# Fitting an antibody Fv to a Nocardia MarR regulator

An arginine on one helix of the target, a MarR family transcriptional regulator from Nocardia, lay where the antibody's heavy and light chains met. The starting design's heavy chain extended from there toward a pair of glutamates, while its long CDR-L1 loop reached a largely hydrophobic patch. All structures were computed rather than measured, as was every judgment of whether a change strengthened, weakened or preserved binding.

Target: MVTRRLIGYQVKRLDQLIESTFEQAIAEVGMTRREWQTLNTIVRTPAADADLRDALRPFWERGAESVTEVTAVLADRGWIVRDMVGRHVATELGRAAHEQATRAVGVVRQRMTDGITPAEFTEFTETLTRLIANLEPLS

Starting design: VH: EVQLQQSGPELVKPGASVKMSCKASGYTFTDDVMHWVKQKPGQGLEWIGYIIPSSGKTKYNEKFKGKATLTSDKSSSTAYMELSSLASEDSAVYYCARNESFFLLDYWGQGTLVTVSA VL: NIMMTQSPSSLAVSAGEKVTMSCKSSQSLEFWSLLLNYLAWYQQKPGQSPKLLIYWAFLRNSGVPDRFTGSGSGTDFTLTISSVQAEDLAVYYCHQNVNGSTFGGGTKLEIK

Co-folded model of the target and the binder:
């Protein structure tokens, strides 16, 4: 097993692991990534279907799922309802589920940094920022 | 058990310098990052910068480059801030705050009052 | 250079009323698009040092009453106090520590 790898591989691997650990964490509270993104948008403010399509487009580049499908799942769980003008609004259950998922996602951050001091992490992020800054003028 | 004990108030003249201290106890000083924050009377919080005691590396808010100098002494678990060329706008309470648990300023010193008067 | 803008700058309410205050950042505070946001709220009572109230936009620090609720993500965040009490008289600051450190201008809460 190679103990040293090129920085490009390491950055990509870390990103993949963060993403997969995040999905596992929200799955433990009964959500997919799409459901989490949608619920988070609705918890922030009541949203019509068009509002959700606009807000979620950057995350759902080639998604097969529609706003209708995801909101039906959330509604079936009792997490959202429609108001008098047809906007989705979070219920008390939906806000509680959102908070539980937020705590679960927070654990990903704690696990990632286990055995890594704030000083070490700060030096790492400062170095990463400098590497990025050196390349930014090329775009 | 975490404590940040700051040095006492300073009354200074315009153009002078002042150096204040923040002594840490109840944790491993070199594991964390120490931040400094300014608050003028009746005004909001303004970040000055931080020091990483383990390496001595610093980062400053651009507004405070040349005004503030951050140092630390690992052996005494003490962080220092020196303010130079003092003017009336430097009259403020200055806090030290520990960056523990990444991105959280969870423990704050009691503040050091600096008064610049002619 | 992340700017943090709070509104309103002050408000006065009677005890028992609900209050909401806003914080907007000039850049997303989201960790790796995971909707975990590196935004904190601090409470500063008169004559005291700031005290951490809410972290990661949503989570109450130890000992913080349930009436305090953080919400929002990305660039738009709110702090809500469901039933204001006399001891909640303070200035509330939002804060990011992802790229440098930046405080909002504060929202002063008065009880009347």
């Amino acid at each position: 097993m190679v103990t040293r790898r090129l920085i490009g591989y390491q950055v990509k691997r870390l990103d993949q692991l963060i993403e997969s650990t995040f999905e596992q964490a929200i799955a433990e509270v009964g959500m997919t990534r799409r459901e989490w993104q949608t619920l988070n948008t609705i918890v922030r403010t009541p949203a019509a279907d068009a509002d959700l399509r606009d807000a979620l487009r950057p995350f759902w580049e080639r998604g097969a799922e529609s706003v209708t499908e995801v909101t039906a799942v959330l509604a079936d769980r009792g997490w959202i309802v429609r108001d008098m003008v047809g906007r989705h609004v979070a219920t008390e259950l939906g806000r509680a589920a959102h908070e539980q998922a937020t705590r679960a996602v927070g654990v990903v951050r704690q696990r990632m940094t286990d055995g890594i001091t704030p000083a070490e992490f700060t030096e790492f992020t400062e170095t990463l920022t400098r590497l990025i800054a050196n390349l930014e003028p090329l775009s | 058990e975490v404590q940040l004990q700051q040095s006492g108030p300073e009354l200074v003249k315009p153009g002078a310098s002042v150096k204040m201290s923040c002594k840490a106890s109840g944790y491993t000083f070199t594991d964390d990052v120490m931040h400094w924050v300014k608050q003028k009377p009746g005004q909001g919080l303004e970040w000055i910068g931080y020091i990483i005691p383990s390496s001595g590396k610093t980062k400053y808010n651009e507004k405070f480059k040349g005004k503030a100098t951050l140092t630390s002494d690992k052996s005494s678990s003490t962080a220092y801030m020196e303010l130079s060329s003092l003017a009336s706008e430097d009259s403020a309470v200055y806090y030290c705050a520990r960056n523990e648990s990444f991105f959280l300023l969870d423990y704050w010193g009691q503040g050091t009052l600096v008064t610049v008067s002619a | 250079n992340i700017m943090m803008t709070q509104s309103p700058s002050s408000l006065a309410v009677s005890a028992g009323e609900k209050v909401t205050m806003s914080c907007k950042s000039s850049q997303s505070l989201e960790f790796w698009s995971l909707l975990l946001n590196y935004l904190a709220w601090y409470q500063q009572k008169p004559g005291q040092s700031p005290k951490l109230l809410i972290y990661w936009a949503f989570l109450r620090n130890s000992g913080v009453p349930d009436r305090f609720t953080g919400s929002g993500s990305g660039t738009d965040f709110t702090l809500t106090i469901s039933s204001v009490q006399a001891e909640d008289l303070a200035v509330y600051y939002c804060h990011q520590n992802v790229n440098g450190s930046t405080f909002g201008g504060g929202t002063k809460l008065e009880i009347k």

Antibody residues carry H: or L: and are numbered sequentially along each chain; target residues have no prefix. Each mutant was compared with the parent, the best design up to that point.

## 1. L:L36D and L:L59I

Together, L:L36D and L:L59I were predicted to leave binding about the same, and the parent was retained. In CDR-L1, L:Leu36 had packed on Val105, whereas aspartate only grazed Arg109, which lost its hydrogen bond to L:Tyr38. In CDR-L2, L:Leu59 had rested against Thr102 and Arg103, but isoleucine just brushed Thr102. The contacts did not explain why these losses were tolerated.

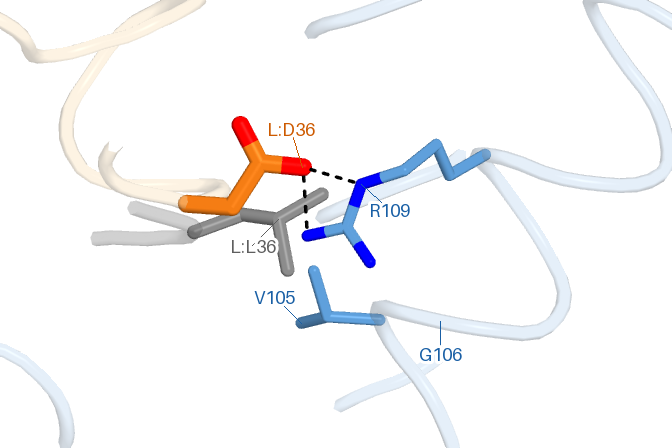
L:L36D beside Val105, Gly106 and Arg109, with the old side chain gray, the new one orange and target residues blue. In every panel, a dashed line is a polar contact in that particular model; some don't hold up in repeat predictions, and the text doesn't count them.

## 2. H:S101G and L:L34V

The mutant carrying H:S101G and L:L34V was expected to bind much like the parent and was set aside. Glycine in CDR-H3 hardly reached Pro118, as had been true of serine. L:Val34 kept leucine's packing on Phe22 but lost Ile18 and the backbone hydrogen bond to Trp36, suggesting that these were dispensable.

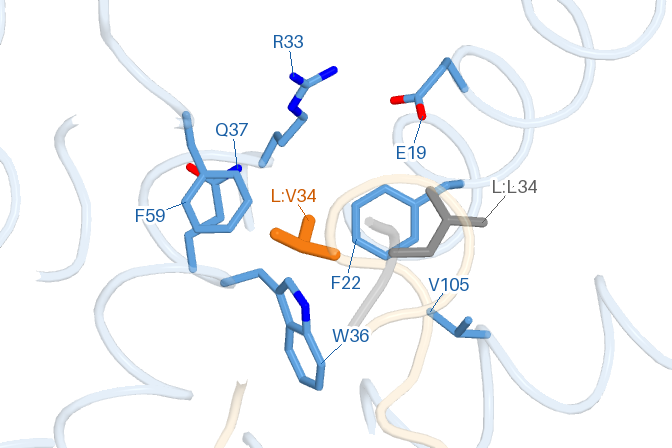
L:L34V with Phe22, Trp36 and neighboring target residues.

## 3. H:I52Q and L:F58W

Combining H:I52Q with L:F58W was predicted to weaken binding greatly, so neither was kept. H:Ile52 in CDR-H2 had sat against Ala119, Thr122 and Glu123, and L:Phe58 in CDR-L2 against His98 and Thr102. The mutant could not be placed reliably on the target. Glutamine's polarity, tryptophan's bulk or both may have spoiled the fit.

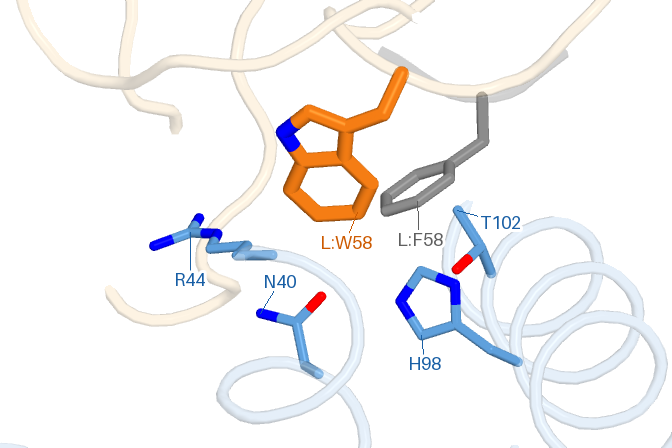
L:F58W near Asn40, Arg44, His98 and Thr102.

## 4. H:I52V

On its own, H:I52V was expected to reduce affinity, and isoleucine stayed. Valine, one carbon smaller, still met Glu123 but no longer packed on Ala119 or Thr122. Isoleucine's extra reach probably mattered for covering this stretch of helix.

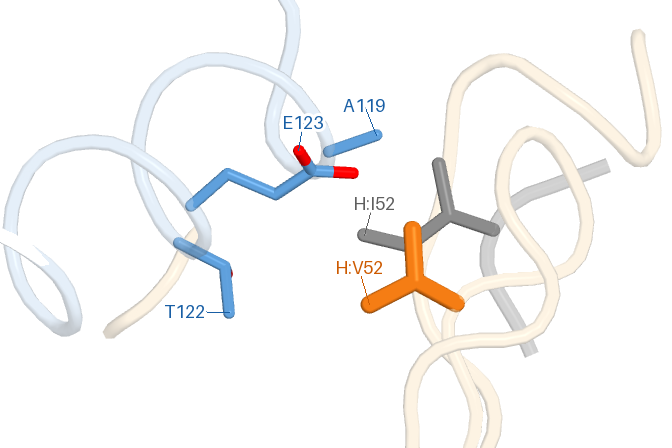
H:I52V facing Ala119, Thr122 and Glu123.

## 5. H:E100M

Predicted affinity was essentially unchanged by H:E100M, which was not adopted. Both glutamate and methionine merely skimmed Pro118, so the more hydrophobic side chain found no new packing at this CDR-H3 position.

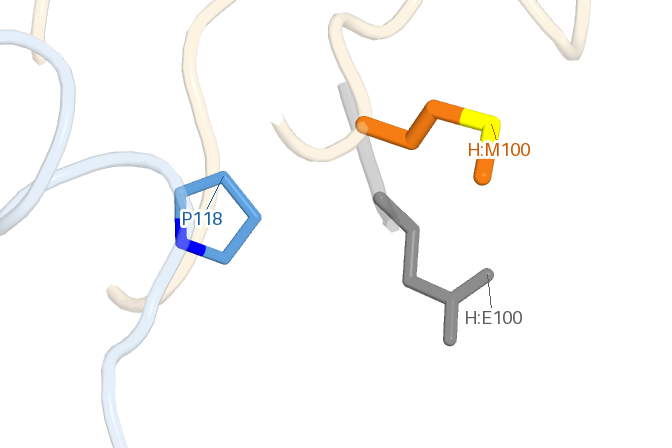
H:E100M next to Pro118.

## 6. H:F102Y and H:F103W

The CDR-H3 pair H:F102Y and H:F103W was predicted to preserve binding, leaving the parent in place. H:Tyr102 kept the packing on Arg109 and exchanged Thr113 for Phe121. H:Phe103 had lain against Arg109 and Phe121, while tryptophan made only a glancing contact with Glu126. Tyrosine may have compensated by taking over Phe121.

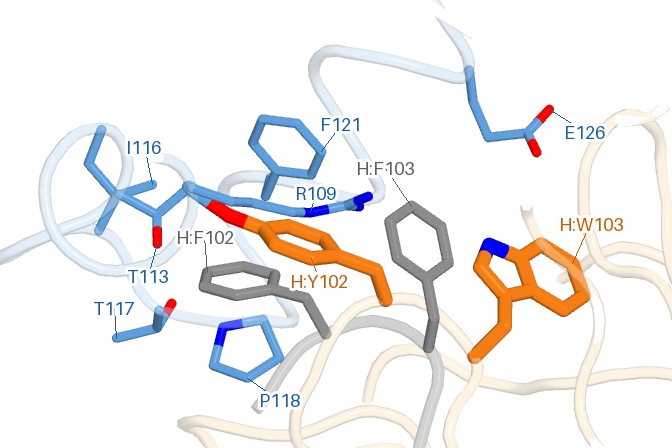
H:F102Y and H:F103W among target residues including Arg109, Thr113, Phe121 and Glu126.

## 7. H:N99D and L:L59S

With H:N99D and L:L59S, the mutant was expected to be a far weaker binder and was dropped. H:Asn99 in CDR-H3 had only lightly touched Pro118 and Thr122, while L:Leu59 had packed on Thr102 and Arg103. No dependable bound structure emerged, so any cost of the new charge could not be separated from that of removing the leucine.

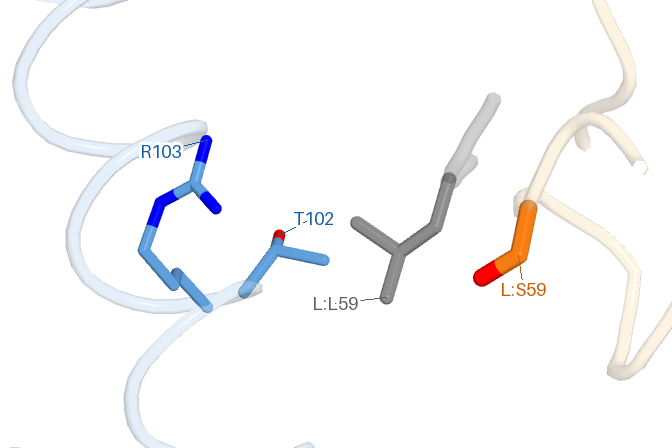
L:L59S beside Thr102 and Arg103.

## 8. L:W32L and L:Y38W

The CDR-L1 substitutions L:W32L and L:Y38W had little effect on predicted binding and were not carried forward. L:Trp32 had hydrogen-bonded to Asp15 and packed on Ile18, but leucine scarcely reached either. L:Trp38 gave up tyrosine's hydrogen bond and packing with Arg109 for a faint contact with Phe121. Neither original hydrogen bond appeared essential.

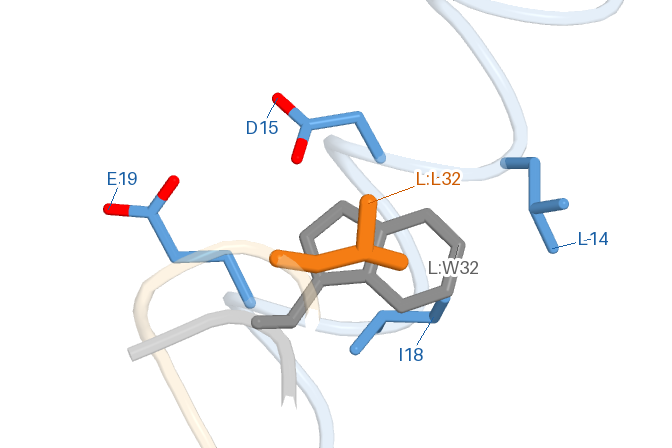
L:W32L near Leu14, Asp15, Ile18 and Glu19.

## 9. H:S101H

H:S101H was predicted to strengthen binding, and this mutant became the parent. Where serine had only brushed Pro118, histidine nestled against Thr113, Ile116, Thr117, Pro118 and Phe121 and hydrogen-bonded to the Ile116 backbone. Next door, H:Glu100 gained a salt bridge to Arg109. The ring probably filled space beside the target's loop that serine and glycine had left empty, while offering a polar partner to its backbone.

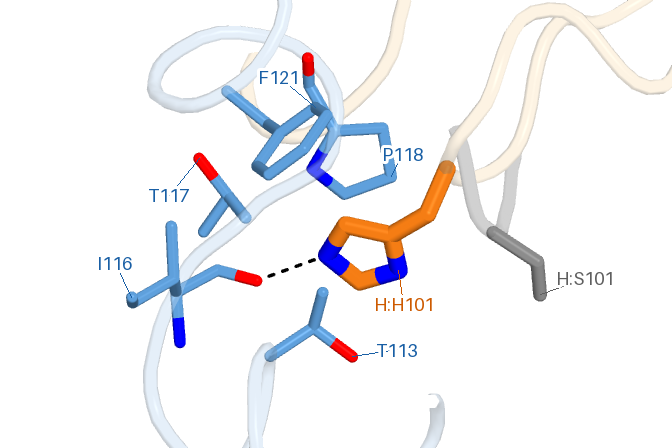
H:S101H with Thr113, Ile116, Thr117, Pro118 and Phe121, the old binder laid onto the new pose.

## 10. L:W32Y and L:L34S

L:W32Y and L:L34S together were expected to enhance affinity, and both entered the parent. Tyrosine kept the Asp15 hydrogen bond and Ile18 packing while adding Glu19 and Phe22. L:Ser34 surrendered leucine's contact with Phe22 and only grazed Trp36 and Asn40, but neighboring L:Ser33 gained packing on Arg33 and Gln37 and a backbone hydrogen bond to Trp36. The loop seemed to have settled more favorably, though neither substitution could be credited alone.

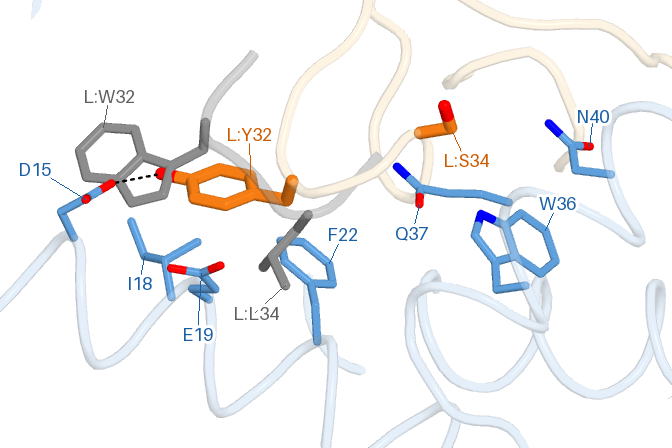
L:W32Y and L:L34S near Asp15, Ile18, Glu19, Phe22 and Trp36, with the old binder superposed on the new pose.

## 11. L:L35G

A weaker binder was expected from L:L35G, so leucine was retained. In the parent, L:Leu35 lay among Phe22, Ile26, Trp36 and Val105, whereas glycine made only marginal contact with Trp36 and Asn40. Adjacent loop residues picked up Phe22 and Val105, but apparently could not replace a side chain seated within that hydrophobic cluster. The H:Glu100 salt bridge also disappeared.

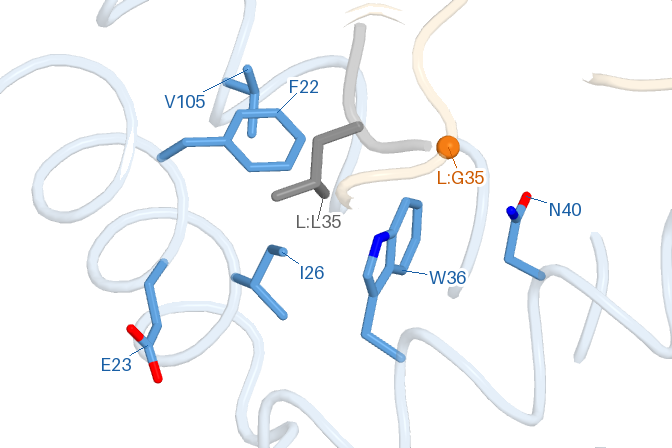
L:L35G amid Phe22, Ile26, Trp36 and Val105.

## 12. L:L35S and L:R60S

Pairing L:L35S with L:R60S was predicted to weaken binding sharply, and the parent stood. L:Ser35 lost leucine's hydrophobic packing and just skirted Arg33, Trp36 and Gln37. In CDR-L2, L:Arg60 had formed a salt bridge with Glu99, albeit near the like-charged Arg103; serine held no lasting contact. The antibody also shifted on the target. The result fitted a need for hydrophobic bulk at L:35, though the lost bridge may have contributed.

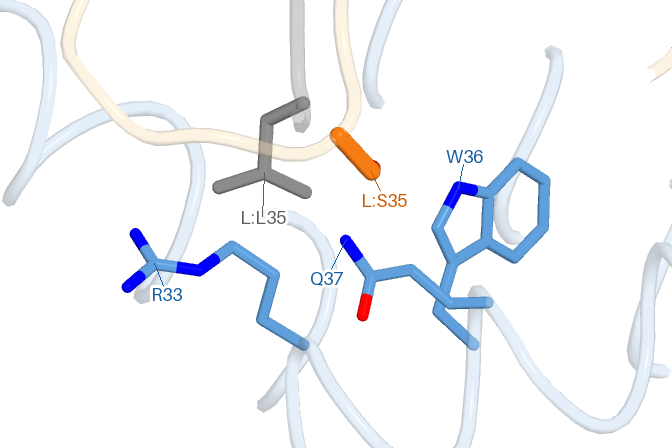
L:L35S near Arg33, Trp36 and Gln37, with the old binder overlaid on the new pose.

## 13. L:S33F and L:L36I

The mutant with L:S33F and L:L36I was expected to be a stronger binder and replaced the parent. L:Phe33 lost serine's hydrogen bonds but stayed against Arg33 and Gln37 and extended onto Phe22, Glu23 and Ile26. L:Ile36 kept the Phe22 contact that leucine had made in the parent and added Val105. Burying more nonpolar surface plausibly outweighed the lost hydrogen bonds, although each substitution's share remained unknown.

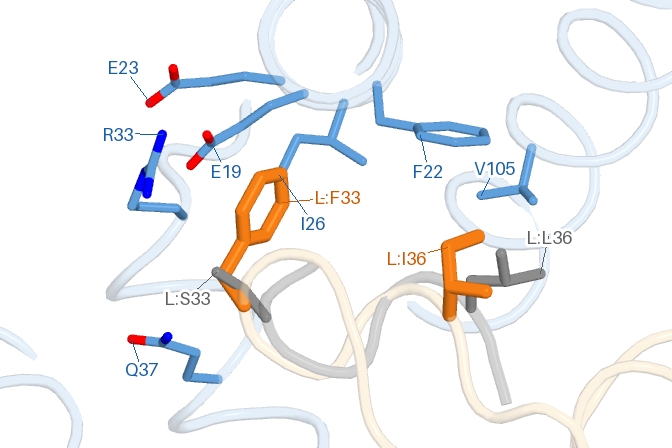
L:S33F and L:L36I with Phe22, Glu23, Ile26, Arg33, Gln37 and Val105.

## 14. L:F33K and L:R60Y

L:F33K with L:R60Y was expected to reduce affinity severely, and both were discarded. Lysine contacted Glu19 and Arg33 but abandoned Phe22, Glu23, Ile26 and Gln37. L:Tyr60 lost the Glu99 salt bridge and found no stable partner. Lost packing, a positive charge beside Arg33 and the missing bridge could all have played a part.

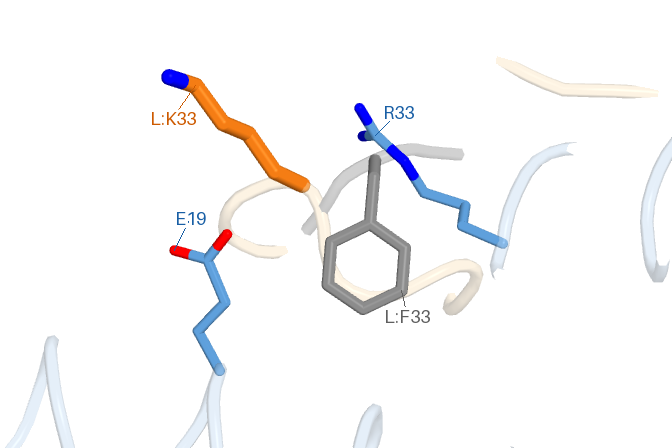
L:F33K beside Glu19 and Arg33, with the old binder laid onto the new pose.

## What the target favored

The best design came from mutant 13 and combined H:S101H, L:W32Y, L:S33F, L:L34S and L:L36I. It was expected to be a far stronger binder than the starting design, and its interface was modelled with confidence.

Final design: VH: EVQLQQSGPELVKPGASVKMSCKASGYTFTDDVMHWVKQKPGQGLEWIGYIIPSSGKTKYNEKFKGKATLTSDKSSSTAYMELSSLASEDSAVYYCARNEHFFLLDYWGQGTLVTVSA VL: NIMMTQSPSSLAVSAGEKVTMSCKSSQSLEFYFSLINYLAWYQQKPGQSPKLLIYWAFLRNSGVPDRFTGSGSGTDFTLTISSVQAEDLAVYYCHQNVNGSTFGGGTKLEIK

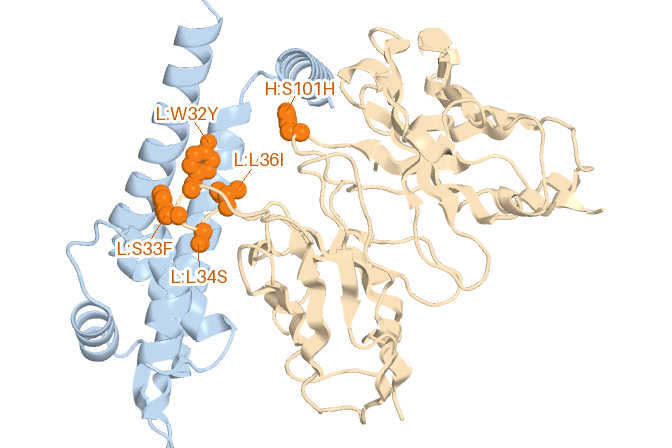
The final complex, with the target pale blue, the binder pale orange and side chains that differ from the start as orange spheres.

In the light chain, the predictions favored a CDR-L1 that covered the hydrophobic patch around Phe22, with aromatic rings at L:32 and L:33, branched aliphatic side chains at L:35 and L:36, and a small serine sufficing at L:34. In the heavy chain, they favored histidine at H:101 for packing and hydrogen bonding along the Ile116 loop, and isoleucine at H:52 against the following helix. Complementary charges completed the interface: H:Glu100 met Arg109, L:Arg60 met Glu99, and H:Lys57 and H:Lys59, never varied, met Glu123 and Glu126.

The clearest predicted liabilities were shortening H:Ile52 and removing the L:Leu35 side chain. Replacing L:Arg60 or putting lysine at L:33 also looked worth avoiding, as did L:F58W, H:N99D and L:L59S, though these were seen only in paired substitutions.